The target is a bacterial rubrerythrin diiron-binding domain-containing protein.

Target sequence: MGVWYSSWKRFPERRMIFGRRERMFSIREILALAVKLEKNGERFYREAESRFKEPSLLSLLRWLADEELRHMDWFEHKRSEMKPAGEERDLEKIGDELLRDILGDQTFSLQEVDLSTIRDQVSLVDVAVEFESDTVLFYEMLLTLVDDKQTTDKLSEIIAEENNHIRSLRTFRTDSSGRSS

Starting minibinder sequence: NEEVEVLEELLEEMEEHVKKVGKRSDKYKEAVIKVLEIIEKLLEFILEESPEDAEETKDLIKYARKLIKEAKSN

Computed backbone of the complex, before any changes:
């Protein structure tokens, strides 16, 4: 006698119908958030280039900045191919406005990272690893909001690349620091 | 209501992110809270527009608020 409502709670496969989340969150707005995140990442690495002089670190930072720019370019290109905003359902309009107002403003920004407080290469690399790790988690959150297959496939690819960035940063940190004794 | 079911699914996925905020930057924590606030506000809109789902929607609003409180306290 009420058992049927309880059994619905754990049937995620029934809820995985593609396009369901676009009823509330347009792919266009998700792509705008991704562009902003990648642009902030590129800015961070470019600014770090200006503050440190070790050639191997500069090469790594430049490579990371170029990777962020490449990600940004894909998201921007995908966004530019989509139809202009048309008539939206009321719920989709509200969801998009909330995304724009809450997440798109300053929520996931490195602008508050003060590079002048970073004293050395180890500290810079640790901040970069934290940024890349948080970017992975943020993109995993964006995957919850989107069910467009091309976009989810690309987000998953970029997440894997961000994890490779983390490994590169950690390898640099270990090699540069050596086994200090 | 299909939108309510989607939002419940989103809240369950977001709970995994809430578990991680204490180990991450304040920026990540803020992002998690803001996504939860979006979900809460969408549920509030649905509650006002679809009274036939009111009980489930109210329960999900309470769940969203619980997750926000947990994220802020971590």
């Amino acid at each position: 006698m009420g058992v049927w409502y309880s059994s619905w709670k754990r049937f995620p496969e029934r809820r995985m119908i593609f396009g369901r989340r676009e009823r509330m969150f347009s792919i266009r707005e998700i792509l705008a958030l991704a562009v902003k995140l990648e642009k902030n990442g590129e800015r961070f690495y470019r600014e770090a280039e200006s503050r440190f002089k070790e050639p191997s670190l500069l090469s790594l930072l430049r490579w990371l900045a170029d990777e962020e720019l490449r990600h940004m370019d894909w998201f921007e290109h995908k966004r530019s191919e989509m139809k202009p905003a048309g008539e939206e359902r009321d719920l989709e309009k509200i969801g998009d406005e909330l995304l724009r107002d809450i997440l798109g403003d300053q929520t996931f920004s490195l602008q508050e990272v003060d590079l002048s407080t970073i004293r050395d290469q180890v500290s810079l690399v640790d901040v970069a690893v934290e940024f890349e790790s948080d970017t992975v988690l943020f993109y995993e959150m964006l995957l919850t909001l989107v069910d467009d297959k091309q976009t989810t496939d690309k987000l998953s690819e970029i997440i894997a690349e961000e994890n490779n960035h983390i490994r590169s940063l950690r390898t640099f940190r270990t090699d540069s620091s050596g086994r200090s004794s | 209501n299909e939108e309510v079911e989607v939002l419940e699914e989103l809240l369950e996925e977001m709970e995994e992110h809430v578990k991680k905020v204490g180990k991450r930057s304040d920026k990540y924590k803020e992002a998690v809270i803001k996504v939860l606030e979006i979900i809460e506000k969408l549920l509030e809109f649905i509650l006002e527009e679809s009274p036939e789902d009111a009980e489930e929607t109210k329960d999900l609003i309470k769940y969203a608020r619980k997750l926000i409180k947990e994220a802020k306290s971590n």

All structures were computed, and every statement about binding is a prediction drawn from a modelled interface rather than a measurement.

The first candidate, I38F, was expected to be a weaker binder than the starting design, which remained the baseline. Ile38, in the binder's second helix, had nestled among target Phe25, Leu98, Leu99, Ile102 and Leu103. With phenylalanine there, the binder could not be placed reliably on the target. Both side chains are hydrophobic, so the rigid ring was probably the wrong size or shape for this patch.

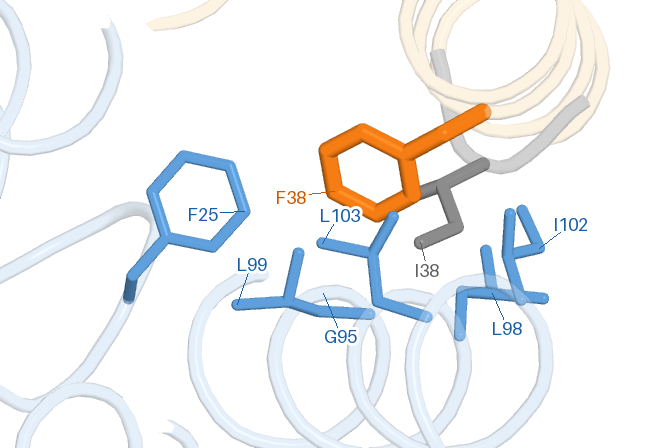
The I38F change, with the old side chain in gray, the new one in orange, and target Phe25, Gly95, Leu98, Leu99, Ile102 and Leu103 in blue. Throughout, dashed lines are the polar contacts of just the one model drawn; the discussion ignores those that don't recur across predictions.

L42R was also expected to give a weaker binder and was dropped. One turn further along the second helix, Leu42 had touched target Met24, Phe25, Leu91, Ile94 and Leu98, of which arginine retained only Ile94. The binder shifted, breaking the salt bridge from its Glu3 to target Arg89 and separating its Lys34 and Ile38 from target Ile102 and Leu99, respectively. The broad guanidinium group may have been too bulky for the space.

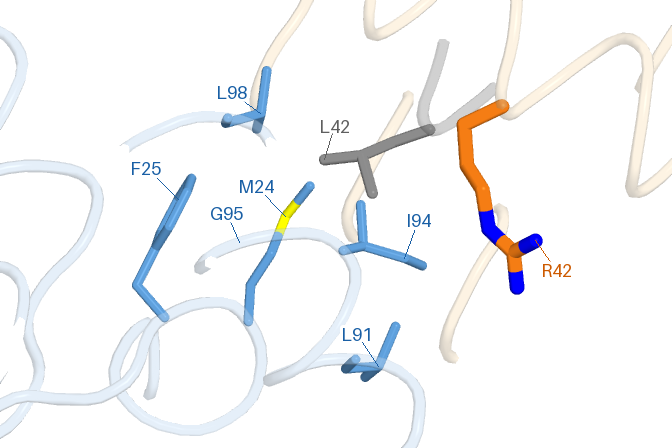
L42R among target Met24, Phe25, Leu91, Ile94, Gly95 and Leu98.

With E13I, the design was expected to be a far weaker binder, and the baseline stood. Glu13, in the binder's first helix, had formed a salt bridge with target Arg21 and rested against Thr144. The candidate yielded no dependable model of the complex, so its contacts could not be read. A branched, nonpolar side chain plausibly suited these polar neighbours poorly.

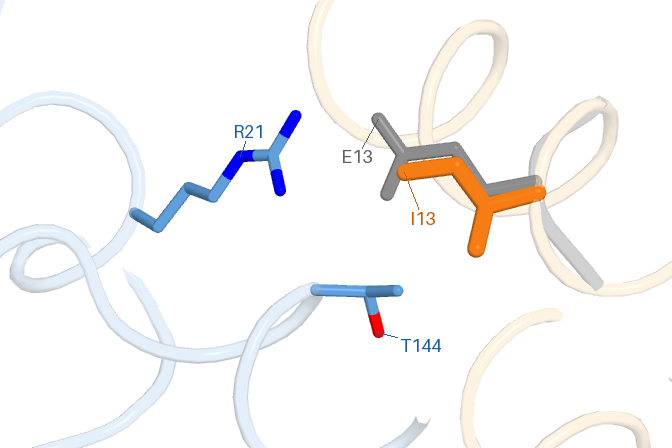
E13I beside target Arg21 and Thr144, with the candidate laid onto the earlier design's pose.

The L42K candidate was expected to be a far stronger binder and became the baseline. Like leucine, lysine lay against target Phe25, Leu91 and Ile94, but it also formed hydrogen bonds to the backbone of Met24, Leu91, Glu92 and Ile94. Nearby, binder Lys34 gained a hydrogen bond to the backbone of target Asp101, and binder Ile38 reached target Gly95. Lysine's slender carbon chain probably preserved much of the hydrophobic packing while delivering a compact ammonium group to backbone carbonyls, an arrangement arginine had not achieved.

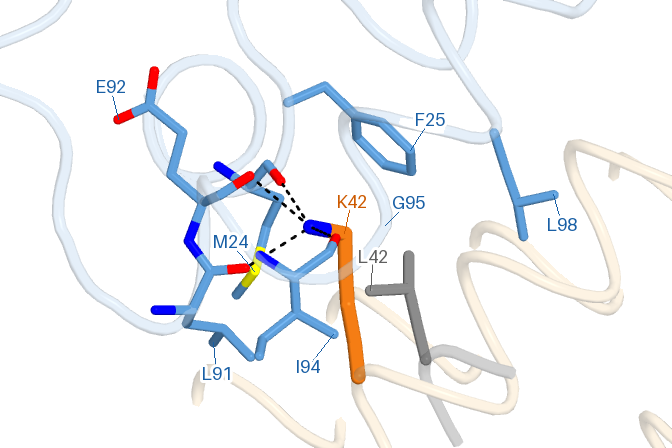
L42K with target Met24, Phe25, Leu91, Glu92, Ile94, Gly95 and Leu98.

A31F was expected to make a weaker binder than the new baseline and was not kept. In the binder's second helix, Ala31 had contacted only target Phe138, whereas phenylalanine also reached Ile102, Phe108 and Met141. However, binder His17, Lys20 and Lys27 lost touch with target Glu140, Leu137 and Ser109, respectively. The ring may have acted as a wedge, adding local contacts at the expense of the surrounding fit.

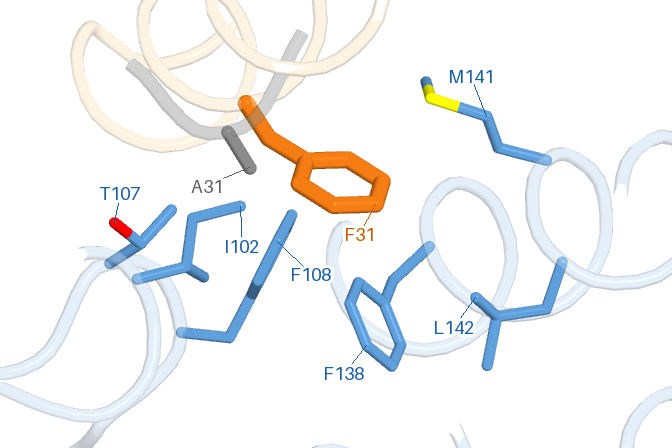
A31F near target Ile102, Thr107, Phe108, Phe138, Met141 and Leu142.

After K27I, the design was expected to be a comparable binder, so lysine was retained. Near the start of the second helix, Lys27 had leaned on target Ser109 and Glu112, while isoleucine met Phe108 instead. A distant salt bridge from binder Glu9 to target Arg14 also disappeared. Trading polar neighbours for an aromatic one appeared to be a roughly even exchange.

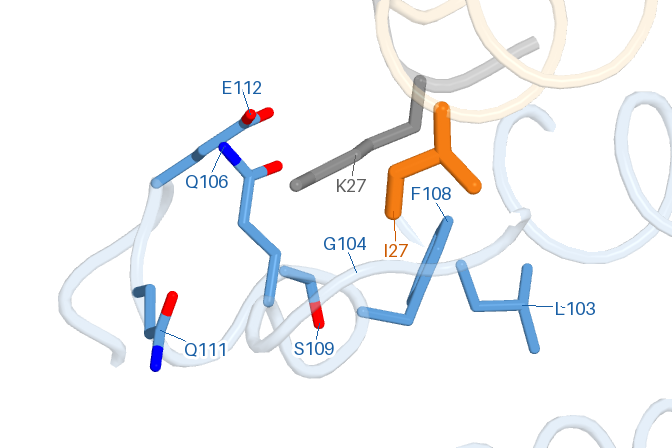
K27I with nearby target residues, including Phe108, Ser109, Gln111 and Glu112.

A stronger binder was expected from D26G, which joined L42K in the baseline. Asp26, at the start of the binder's second helix, had placed its negative charge close to that of target Glu112. Glycine made no persistent contact with the target, and binder Lys27 no longer touched target Ser109. The benefit therefore probably came from relieving charge repulsion, although glycine's greater backbone freedom might also have contributed.

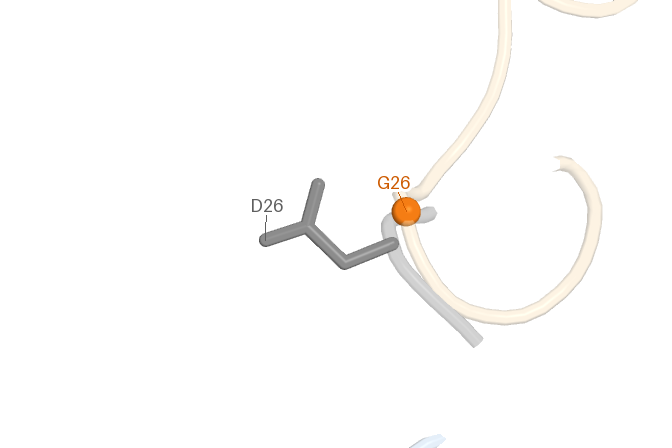
D26G in the binder, with no target residue close enough to be drawn.

The candidate carrying E13W was expected to be a much weaker binder and was discarded. In place of glutamate's salt bridge with target Arg21, tryptophan contacted Leu103, Met141 and Leu145 and hydrogen-bonded to Thr144 and the Met141 backbone. These contacts belonged to a different placement of the whole binder, so they were not simple additions to the existing interface. As with isoleucine, a hydrophobic residue here seemed to unsettle the original arrangement.

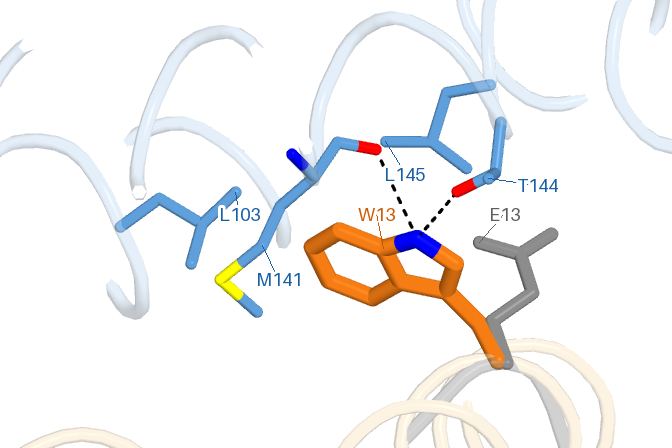
E13W with target Leu103, Met141, Thr144 and Leu145, the old binder laid onto the new pose.

E2Y was expected to yield neither a stronger nor a weaker binder and was not adopted. At the beginning of the first helix, Glu2 had rested against target Arg20. Tyrosine instead lay against target Ile17 and Glu22 and hydrogen-bonded to the backbone of Arg20 and Glu22. Binder Leu10 gained contact with target Met24, while binder Val6 parted from target Arg20, and these gains and losses apparently balanced.

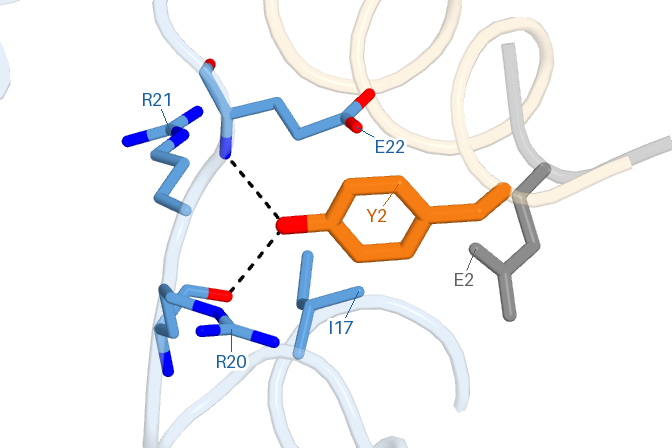
E2Y alongside target Ile17, Arg20, Arg21 and Glu22.

K42E produced what was expected to be a far weaker binder, and Lys42 stayed. Glutamate lost all of lysine's hydrogen bonds to the target backbone, instead pairing with target Arg20 and touching Met24 as the binder moved. The salt bridge from binder Glu9 to target Arg21 was among the other contacts lost. A carboxylate cannot donate hydrogen bonds to carbonyl oxygens, which likely explains why it could not take lysine's place.

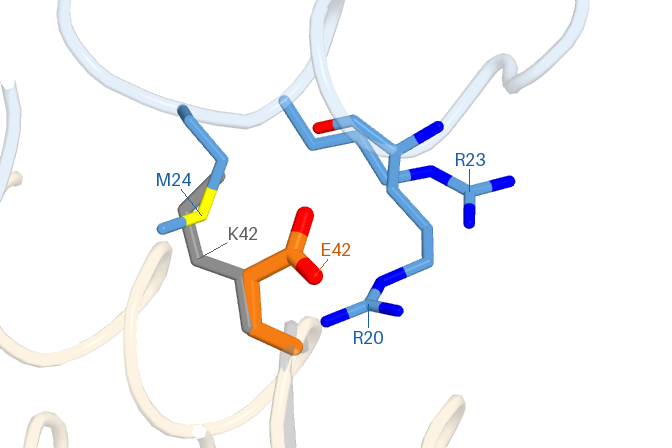
K42E with target Arg20, Arg23 and Met24, the old binder superimposed on the new pose.

For I39Y, a much weaker binder was expected, leaving the baseline unchanged. Ile39, in the binder's second helix, had only grazed target Phe25, whereas tyrosine pressed against both Phe25 and Leu145. Binder Val35 lost its own contact with Leu145, although binder Glu9 gained a salt bridge with target Arg20 and binder Lys27 regained target Ser109. Crowding by the larger ring is possible, but the contacts do not account for the size of the effect.

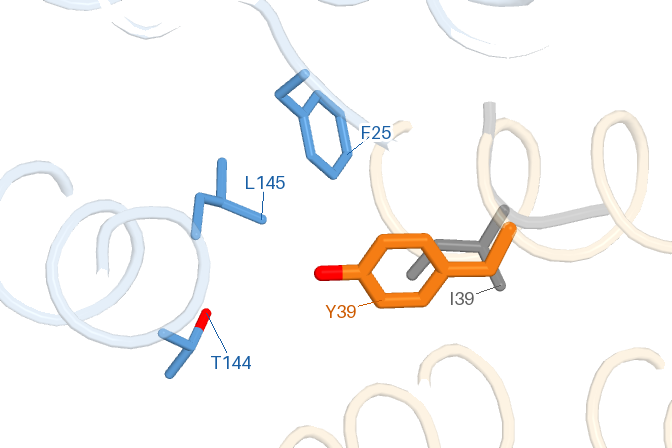
I39Y next to target Phe25, Thr144 and Leu145.

The E2A candidate was expected to be a far weaker binder and was set aside. Glutamate's packing against target Arg20 gave way to a hydrogen bond from alanine's backbone to the same residue. Elsewhere, binder Lys42 lost its hydrogen bonds to the backbone of target Glu92 and Ile94, while binder Lys27 picked up target Thr107. Since tyrosine had been tolerated, a sizeable side chain may have mattered more than charge in seating this end of the binder.

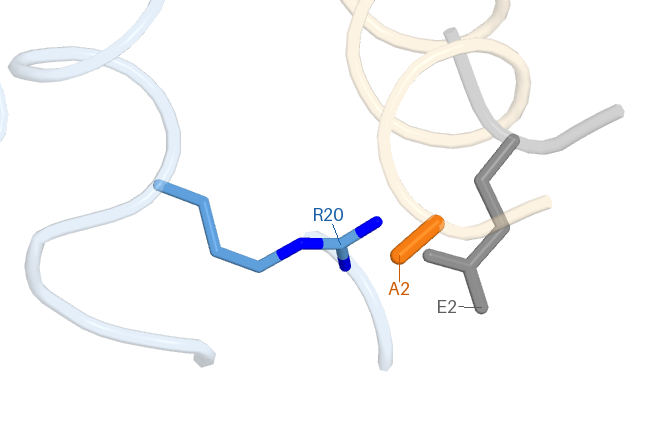
E2A beside target Arg20.

R24M was likewise expected to give a much weaker binder and was not carried forward. From the loop between the binder's first two helices, Arg24 had formed salt bridges with target Glu130 and Asp134, hydrogen-bonded to the Glu130 backbone and lain against Leu137. Methionine preserved only the last of these. Binder Leu10, His17 and Lys20 also came away from target Thr144, Glu140 and Leu137, respectively, suggesting that the charged anchor had helped hold the first helix in place.

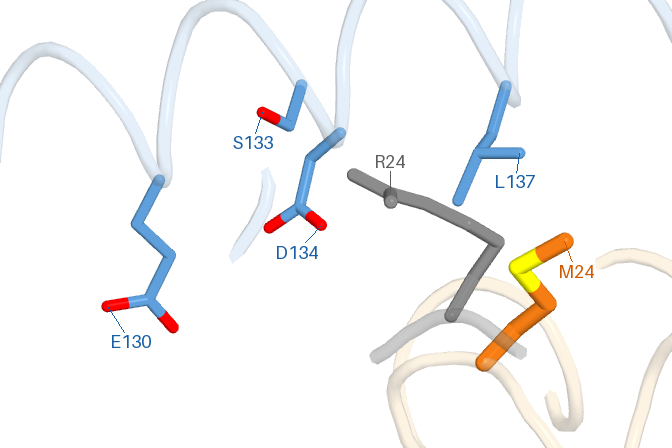
R24M with target Glu130, Ser133, Asp134 and Leu137.

With E13Q, the design was expected to be about as strong a binder as the baseline, which kept Glu13. Glutamine maintained the contact with target Thr144 but gave up the salt bridge with Arg21. Binder Leu10 also gained target Met24, and binder Val6 lost target Arg20. The salt bridge thus appeared dispensable, and the results with isoleucine and tryptophan more likely reflected the loss of a flexible, polar side chain.

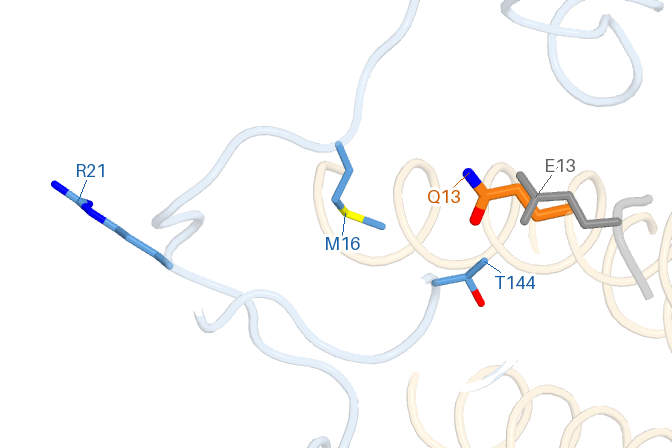
E13Q near target Met16, Arg21 and Thr144.

A far weaker binder was expected from V35K, so valine remained. Val35, in the binder's second helix, had sat against target Met141 and Leu145, and with lysine there the predicted placement of the binder became unreliable. The change probably forced a long, charged side chain into nonpolar surroundings without the hydrogen-bond partners available to binder Lys42.

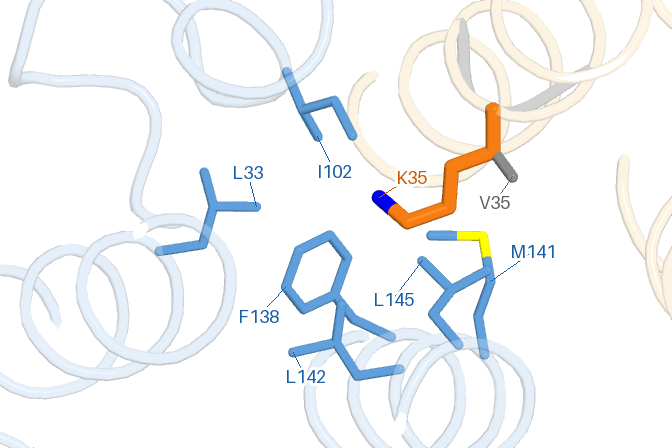
V35K among target residues including Phe138, Met141 and Leu145, with the candidate laid onto the earlier design's pose.

M14S was expected to result in a weaker binder and was dropped. Met14, in the binder's first helix, had contacted target Met141, whereas serine found no lasting partner on the target. The short, polar side chain presumably left that hydrophobic surface less well covered, and a new contact between binder Leu10 and target Met24 did not appear to compensate.

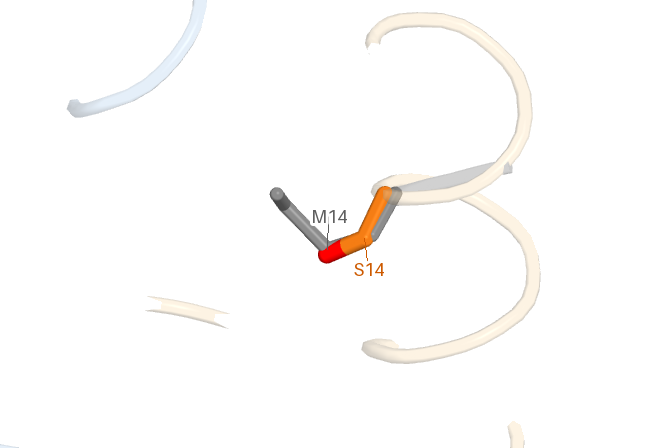
M14S with the old binder laid onto the new pose and no target residue near enough to be drawn.

The K42R candidate was expected to be a much weaker binder, and the baseline again kept lysine. Arginine retained only the contact with target Ile94 and made none of lysine's hydrogen bonds to the backbone. As the binder shifted, its Glu5 gained a salt bridge with target Arg20, but its Glu3 and Lys41 left target Leu91 and Leu98, and its Arg24 lost the hydrogen bond to the backbone of target Glu130. Together with L42R, this suggested that positive charge was insufficient without lysine's shape.

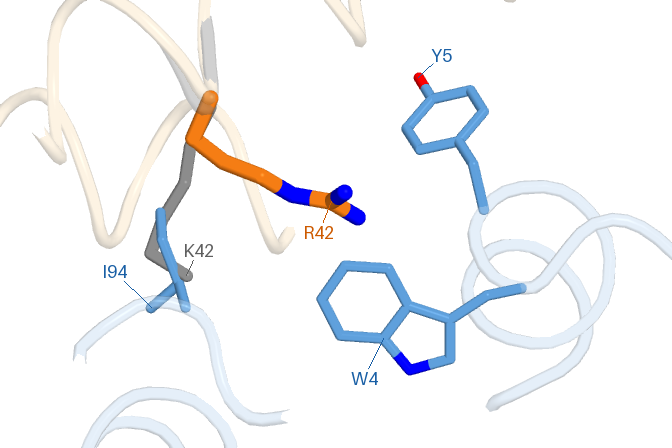
K42R with target Trp4, Tyr5 and Ile94, the old binder overlaid on the new pose.

E5D was expected to leave an essentially equivalent binder and was not retained. Glu5, in the binder's first helix, had only brushed target Arg20, and the shorter aspartate made no consistent contact. Shortening a peripheral side chain while keeping its charge seemed to matter little.

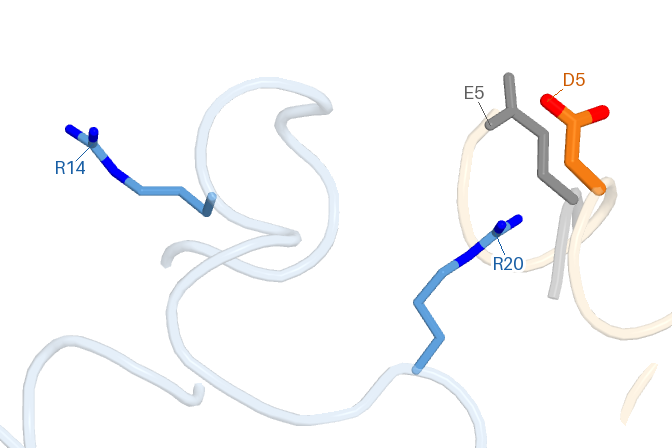
E5D near target Arg14 and Arg20.

The best design overall was D26G/L42K, which had a confidently modelled interface and was expected to be a far stronger binder than the starting design.

Final sequence: NEEVEVLEELLEEMEEHVKKVGKRSGKYKEAVIKVLEIIEKKLEFILEESPEDAEETKDLIKYARKLIKEAKSN

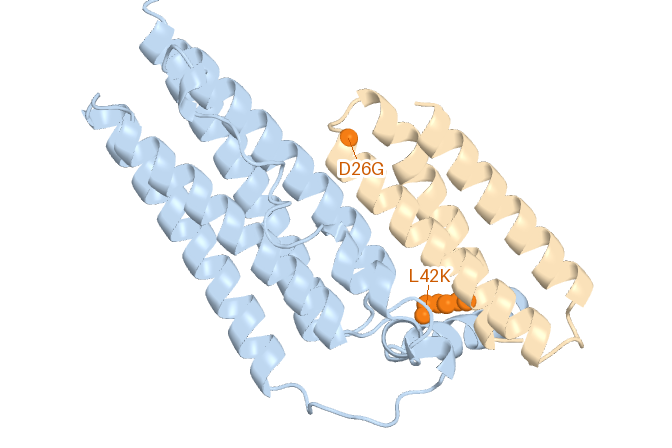
The whole final complex, with the target in pale blue, the binder in pale orange and the D26G/L42K changes as orange spheres.

For this target, the predictions favored a closely fitted hydrophobic face held by well-placed positive charges. In the binder's second helix, Ile38 covered target Phe25, Leu98 and Leu99, Val35 met Met141 and Leu145, and the small Ala31 accommodated Phe138. Binder Met14 added nonpolar contact with target Met141 from the first helix. At binder position 42, lysine was preferred over leucine, arginine and glutamate, apparently because it combined packing with hydrogen bonds to the target backbone. In the binder's loop, Arg24 supplied a positive partner for target Glu130 and Asp134.

Elsewhere on the binder, the predictions favored a polar glutamate or glutamine at position 13, glutamate or tyrosine over alanine at position 2, and glycine over aspartate at position 26, near target Glu112. Positions 5 and 27 tolerated the one substitution tried at each. The modelled outcomes argued against aromatic rings at binder positions 31, 38 and 39, lysine at 35, serine at 14, hydrophobic residues at 13, and removal of the charge at 24. Extra contacts made by a single large side chain brought no predicted benefit when the rest of the interface gave way to accommodate it.